# Reshaping a nanobody against thioredoxin

An aspartate on a helix of the target, thioredoxin from Piscirickettsia, sets a negative charge beside hydrophobic side chains. All structures and binding outcomes here are computed predictions, with no assay behind them.

Target sequence: METLLCLTNENFDQTVEDNELTVVEFHADWCEPCRSFDKVFVEVAKEHADVVFAKIDTEKEVELAREFHVRSIPRLMIFKKNVVVADQTGELPFDVVNDLIKQAKSLDMSDIHQHMAKQFLS

Starting nanobody: QVQLQESGGGLVQAGGSLRLSCAASGRTRYINAYGWFRKAPGKEREFVAAIVRIDDTTYYADSVKGRFAFSRDNAKNTVYLQMNSLKPEDTAVYYCVASYSLGRDLSDPESYYYWGQGTQVTVSS

In silico complex, binder last:
Amino acid sequence: METLLCLTNENFDQTVEDNELTVVEFHADWCEPCRSFDKVFVEVAKEHADVVFAKIDTEKEVELAREFHVRSIPRLMIFKKNVVVADQTGELPFDVVNDLIKQAKSLDMSDIHQHMAKQFLS
Amino acid sequence: QVQLQESGGGLVQAGGSLRLSCAASGRTRYINAYGWFRKAPGKEREFVAAIVRIDDTTYYADSVKGRFAFSRDNAKNTVYLQMNSLKPEDTAVYYCVASYSLGRDLSDPESYYYWGQGTQVTVSS
Repeated sequence: METLLCLTNENFDQTVEDNELTVVEFHADWCEPCRSFDKVFVEVAKEHADVVFAKIDTEKEVELAREFHVRSIPRLMIFKKNVVVADQTGELPFDVVNDLIKQAKSLDMSDIHQHMAKQFLS
Repeated sequence: QVQLQESGGGLVQAGGSLRLSCAASGRTRYINAYGWFRKAPGKEREFVAAIVRIDDTTYYADSVKGRFAFSRDNAKNTVYLQMNSLKPEDTAVYYCVASYSLGRDLSDPESYYYWGQGTQVTVSS
């Protein structure tokens, strides 16, 4: 599996549908925290060869950025079976990203709202 | 873009019923929650109800609990609000809303990125 895929408005839906888990970073070339986070993103991807890691350039993919209401970058989203199961803004440490992916892998979709509450409310 | 179109509003006597519909179109596959908010003149937007797409769990404002029922028809990309035992204080413009975010406070209007144009419900005494 390619570890870093470039997502566009054209390939986004098919990529998310075809894969159990897709981890997406919204970024831009001018964004210094994005460049720093890219290092973490690459290192976490090495630990999860079974997961698609992908990037969206918010300067080129205006429709996707608008669709997901991206106001700050870097932003990380994890999709499982077309459901956003994680949504975080800002630079995240390796351990935080790694734990989010491990939780997403083990997530029982019948308990999805409880998982989301723990990630966003606690 | 997701587009939401409400229908089913109108004038009804107190104690009566209405069923609101909201048809969703566009990139709807990532929507995790639908909701209804209402706004009466001179009041702020008020949460009415929300439904979680994955399991159809519903949440209601205390003021409508037991009288309103929120449901969804996945095949038609449509959600419904059955409003029974209507009161004059239910008079408002009702807005259908949607969000891809699930773990946020579903009663907070800032949790919803997509808003319909609204449909007027008027309950006469």

Numbering is sequential along each chain, without an antibody scheme. Each round swaps binder residues in the baseline, the best design so far, and swaps carry forward only where stated.

## R to G at position 27

In CDR1, R27 forms a salt bridge with that aspartate, target D13, hydrogen-bonds to N9 and touches E67. What does glycine do here?

Predicted affinity falls steeply, and no reliable pose emerges. The arginine probably anchors the loop to this acidic surface.

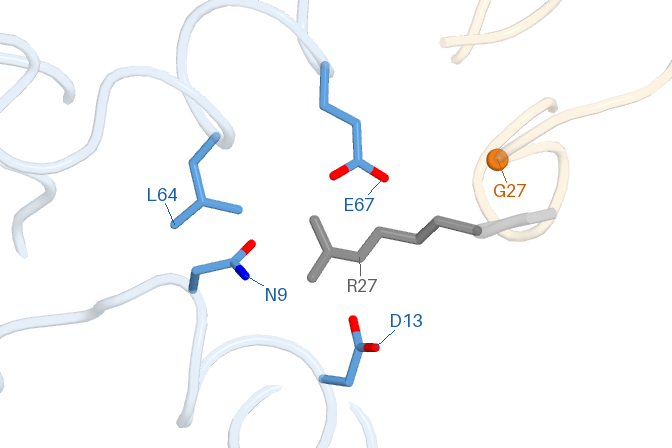
R (gray) to G (orange) at position 27, with target N9, D13, L64 and E67 in blue. In every panel, a dashed line is a polar contact in that particular model; the description keeps to bonds found in a majority of the models.

## R to K at position 53, Y to F at position 114

R53 in CDR2 grazes target V83, while Y114 in CDR3 hydrogen-bonds to target E67. How do these swaps fare?

The variant scores about level with the baseline. K53 has no stable contact and F114 merely brushes E67, but a new salt bridge from binder R27 to E67 may compensate.

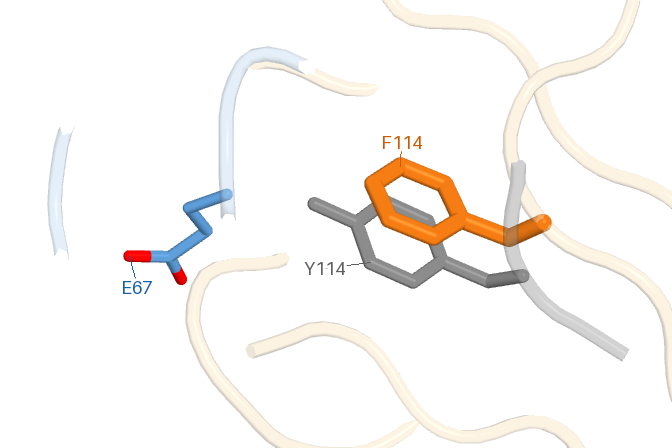
Y to F at position 114, beside target E67.

## R to Y at position 27, Y to E at position 100

R27 pairs with target D13, and Y100 in CDR3 rests against target F68, M77 and V84. What follows when both change?

The pair is expected to hurt. Y27 hydrogen-bonds to target D13 and E100 to target H69, probably poor substitutes for the salt bridge and ring packing.

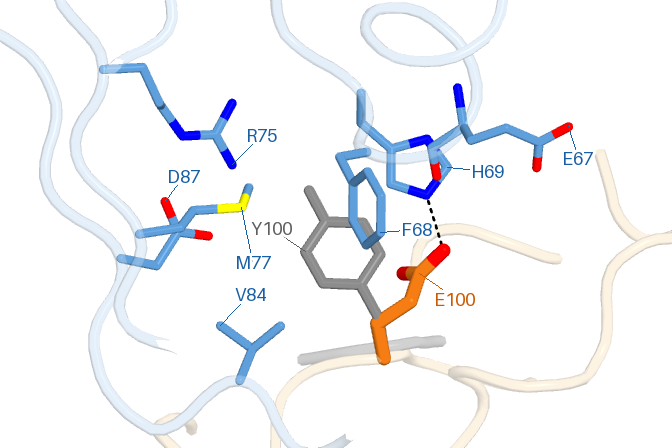
Y to E at position 100, near target F68, H69, M77 and V84.

## R to E at position 27, Y to K at position 113

R27 meets target D13 and E67, and Y113 in CDR3 leans on target H69. What do the new charges do?

The design scores far below the baseline, with no dependable pose. The target's acids may repel E27, though K113 could contribute.

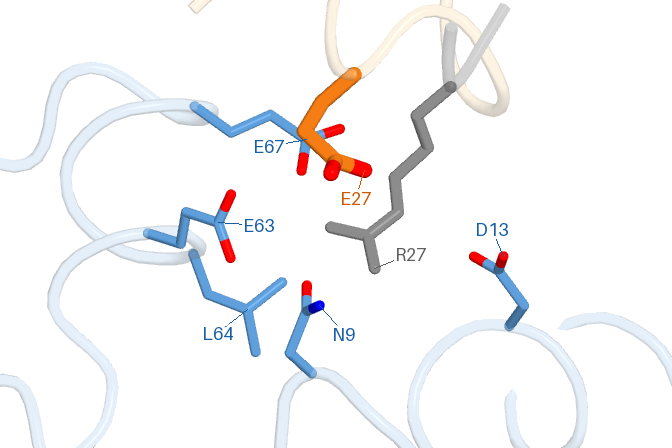
R to E at position 27, near target D13, E63 and E67.

## T to R at position 57, S to M at position 101

T57 in CDR2 has no lasting contact, and S101 in CDR3 skims target D87. Do longer side chains matter?

Predicted affinity rises, and both swaps are kept. R57 reaches target H113, M101 lies along target V84 to D87, and binder L102 gains a backbone hydrogen bond with V84. Broader packing is the likely cause, though neither swap is tested alone.

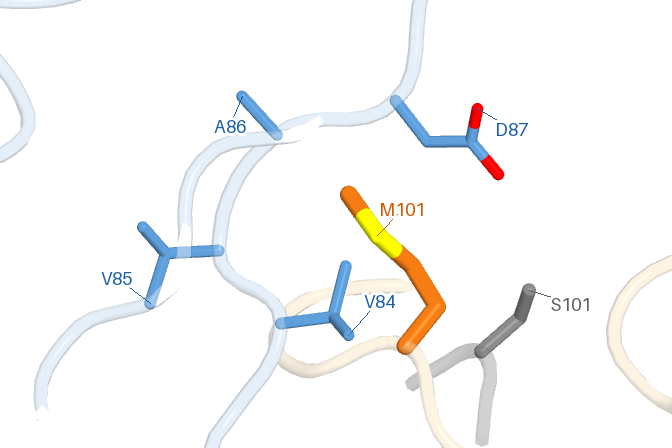
S to M at position 101, with target V84 through D87.

## R to E at position 57, Y to R at position 59

R57 touches target H113, while Y59 in CDR2 bonds to that residue's backbone and contacts target M116, A117 and F120. What does replacing both do?

Predicted affinity hardly moves. E57 only grazes target Q114 and R59 finds no steady partner, suggesting these contacts with the target's tail contribute little.

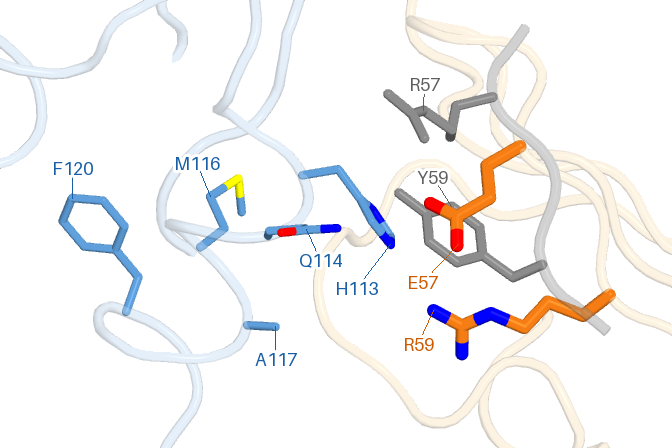
R to E at position 57 and Y to R at position 59, near target H113, Q114 and F120.

## R to H at position 29, M to F at position 101

R29 in CDR1 forms a salt bridge with target E17, and M101 lines target V84 to D87. How do rings fare here?

They are expected to hurt badly, and the pose becomes uncertain. Either the lost charge or the stiffer, bulkier F101 could be responsible.

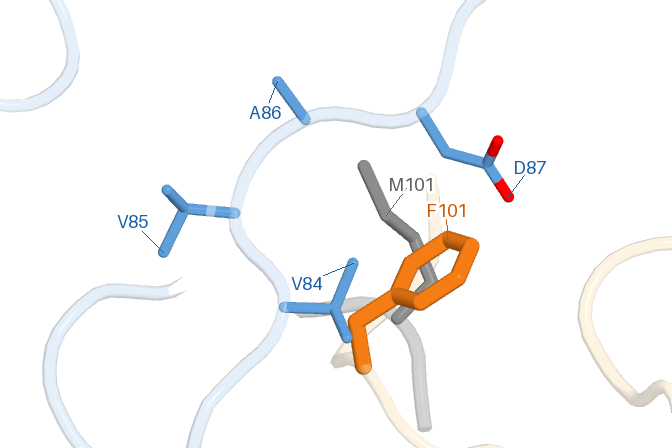
M to F at position 101, overlaid on the earlier pose beside target V84 through D87.

## R to Y at position 27, Y to H at position 30

R27 and Y30 of CDR1 both engage target D13, and Y30 nestles among target F12, V16, F68 and F79. What happens with these replacements?

Predicted affinity falls sharply, leaving no trustworthy pose. Losing the salt bridge while putting a smaller, more polar ring in the pocket probably unseats the loop.

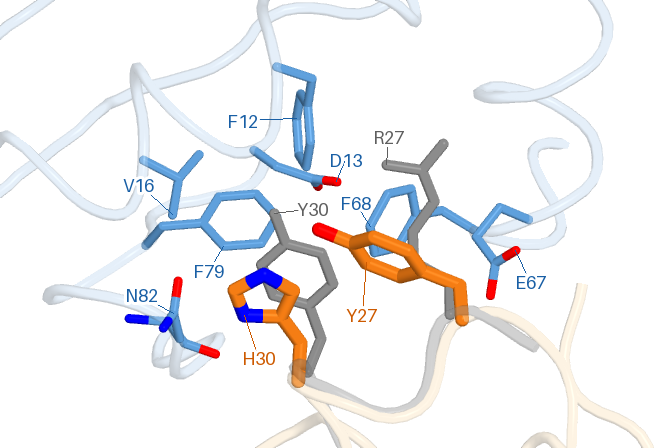
R to Y at position 27 and Y to H at position 30, overlaid on the earlier pose near target F12, D13 and F68.

## Y to F at position 30

From its pocket, Y30 hydrogen-bonds to target D13. What if only its hydroxyl goes?

The variant scores far below the baseline and cannot be placed confidently. Since the ring remains, that hydrogen bond appears crucial.

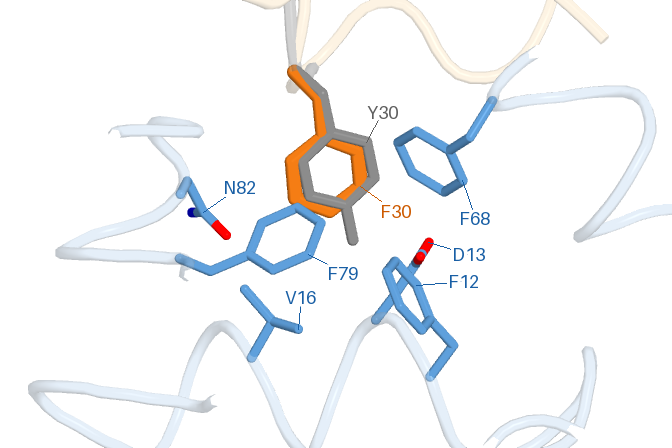
Y to F at position 30, among target F12, D13, V16, F68 and F79.

## Y to K at position 59

Y59 contacts target H113, M116, A117 and F120. How does lysine compare?

Predicted affinity stays about the same. K59 retains only F120, again suggesting a tolerant position.

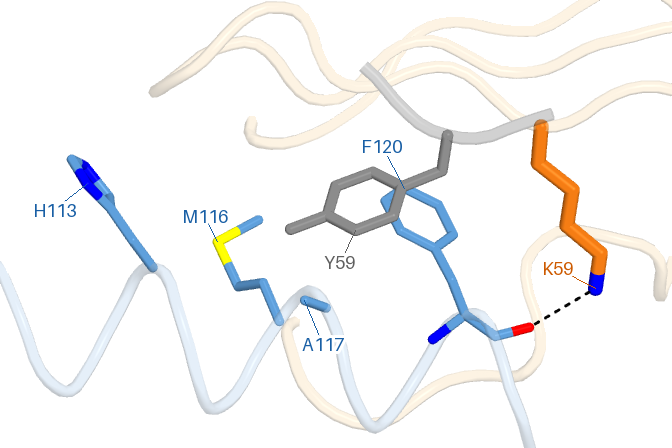
Y to K at position 59, near target H113, M116, A117 and F120.

## L to Y at position 102

L102 in CDR3 touches target V83, M109 and I112, and its backbone bonds to that of V84. What does tyrosine change?

The swap is expected to help and joins the baseline. Y102 keeps the backbone bond and covers target V85, L107 and M109, while binder Y100 gains hydrogen bonds to target H69 and the V84 backbone. The larger ring may seat CDR3 better along the strand.

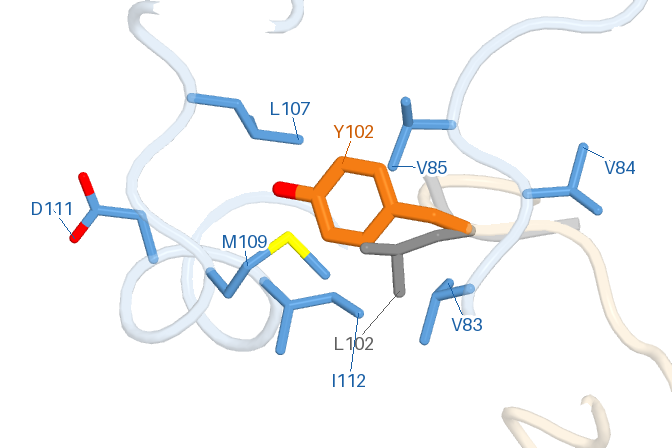
L to Y at position 102, near target V84, V85, L107 and M109.

## I to R at position 54

I54 in CDR2 just brushes target M109. What does arginine do there?

It scores above the baseline and is kept. R54 lies against M109 but also approaches the like charge of target K81, so the contacts do not clearly explain the gain.

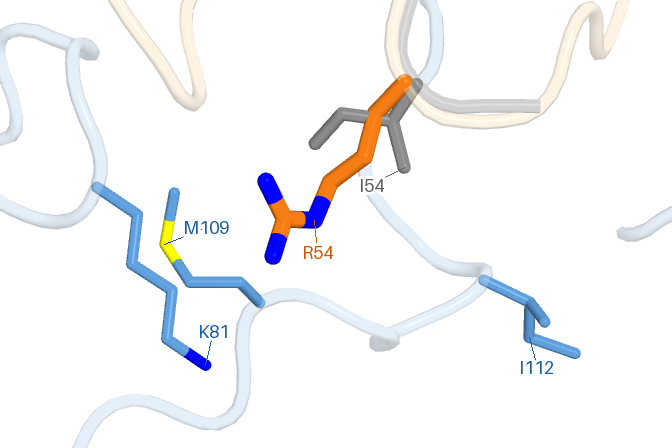
I to R at position 54, near target K81, M109 and I112.

## R to K at position 53, Y to F at position 100

R53 now lacks a steady partner, while Y100 hydrogen-bonds to target H69 and the F68 backbone. How do their close relatives fare?

Predicted affinity falls. K53 stays unengaged, and F100 keeps its packing but loses those hydrogen bonds, the likelier cause.

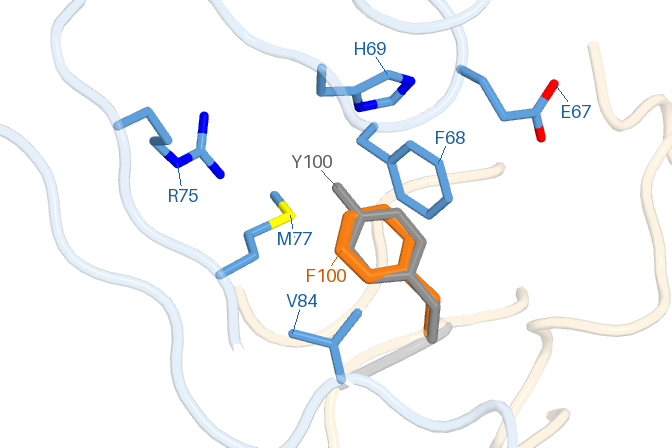
Y to F at position 100, near target F68, H69 and V84.

## Y to F at position 100

Y100 still engages target F68, H69 and V84. What if it changes alone?

This variant also scores below the baseline. The same hydrogen bonds vanish while the packing persists, pointing to the hydroxyl.

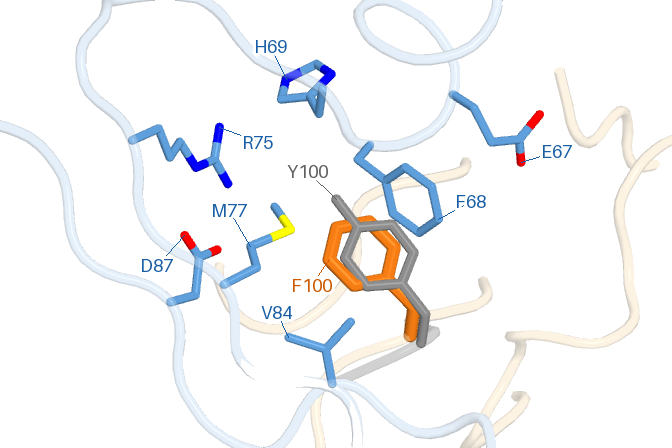
Y to F at position 100, with target F68, H69, V84 and D87.

## D to P at position 105, S to T at position 107

In CDR3, D105 touches target A117 and S107 has no stable contact. What comes of swapping both?

The combination is expected to hurt. P105 grazes target K118, and T107 skims target Q119 and S122. Proline may constrain the loop unfavorably, but the contacts leave the cause open.

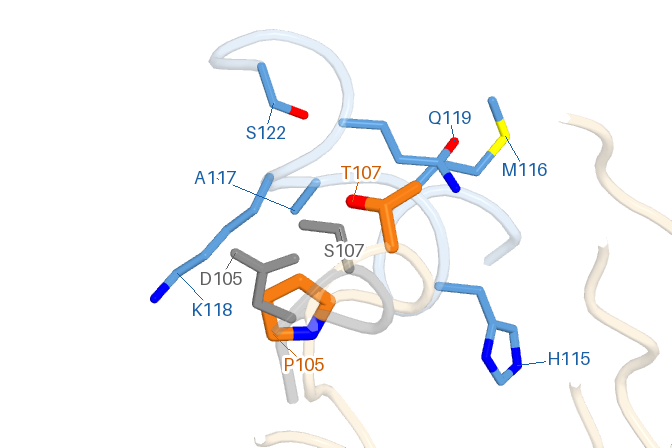
D to P at position 105 and S to T at position 107, near target A117, K118, Q119 and S122.

## S to T at position 107, Y to N at position 113

S107 remains unengaged, while Y113 rests on target H69 and makes a backbone hydrogen bond to it. How does this pairing do?

Predicted affinity rises, and both swaps carry forward. T107 brushes target K118, N113 keeps the backbone bond, and binder Y100 now packs against H69. The smaller N113 may make room, though its effect is not isolated.

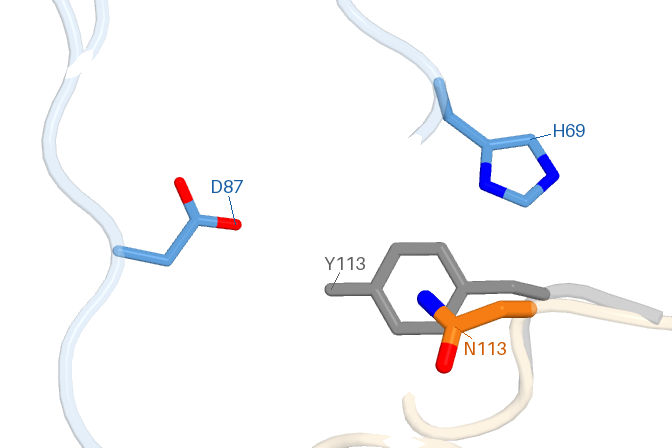
Y to N at position 113, near target H69 and D87.

## Y to M at position 100, N to W at position 113

Y100 contacts target F68, H69 and V84, and N113 bonds to H69. What do more hydrophobic replacements do?

The design scores far below the baseline. M100 loses the hydroxyl's bonds, W113 presses on target F68 and H69, and binder Y114 loses a hydrogen bond to target E67. Added bulk apparently cannot replace this polar network.

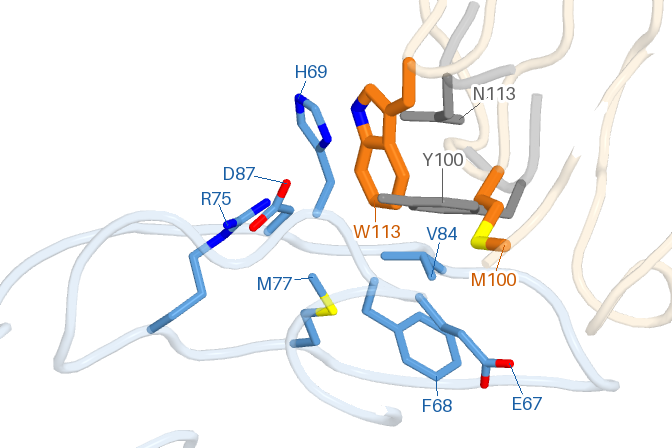
Y to M at position 100 and N to W at position 113, near target E67, F68, H69 and V84.

## The resulting design

The best design, from the sixteenth round, carries R54, R57, M101, Y102, T107 and N113. Its predicted affinity is far above the start's, with a confidently modelled interface.

Final sequence: QVQLQESGGGLVQAGGSLRLSCAASGRTRYINAYGWFRKAPGKEREFVAAIVRRDDRTYYADSVKGRFAFSRDNAKNTVYLQMNSLKPEDTAVYYCVASYMYGRDLTDPESYNYWGQGTQVTVSS

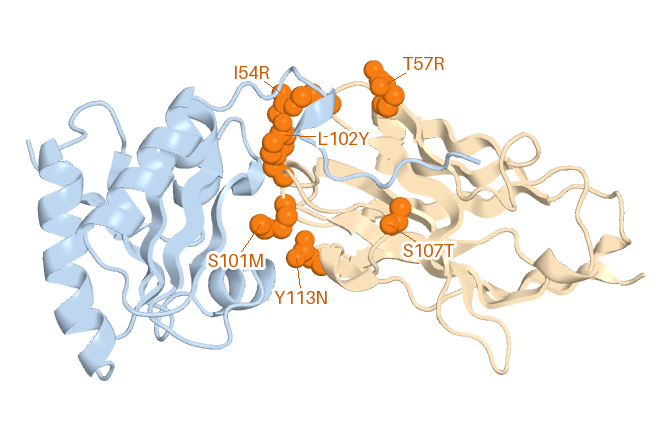
The final complex, with the target pale blue, the binder pale orange and the changed side chains as orange spheres.

## What this target wants

The predictions favor a CDR1 matched to the target's acidic helix: arginine at position 27 for target D13, tyrosine at 30 to fill the hydrophobic pocket and bond to the same aspartate, and possibly arginine at 29 for target E17.

In CDR3, they favor tyrosine at 100 for target F68 and H69, and tyrosine at 102, with both backbones pairing with target V84. Flexible methionine at 101 and compact asparagine at 113 have support only from paired swaps. In CDR2, arginine is favored at 54, while 57 and 59 appear tolerant.

The predictions argue against removing the binder's positive charge at 27 or its hydroxyl at 30 or 100 and, less certainly, against phenylalanine at 101, proline at 105 and tryptophan at 113.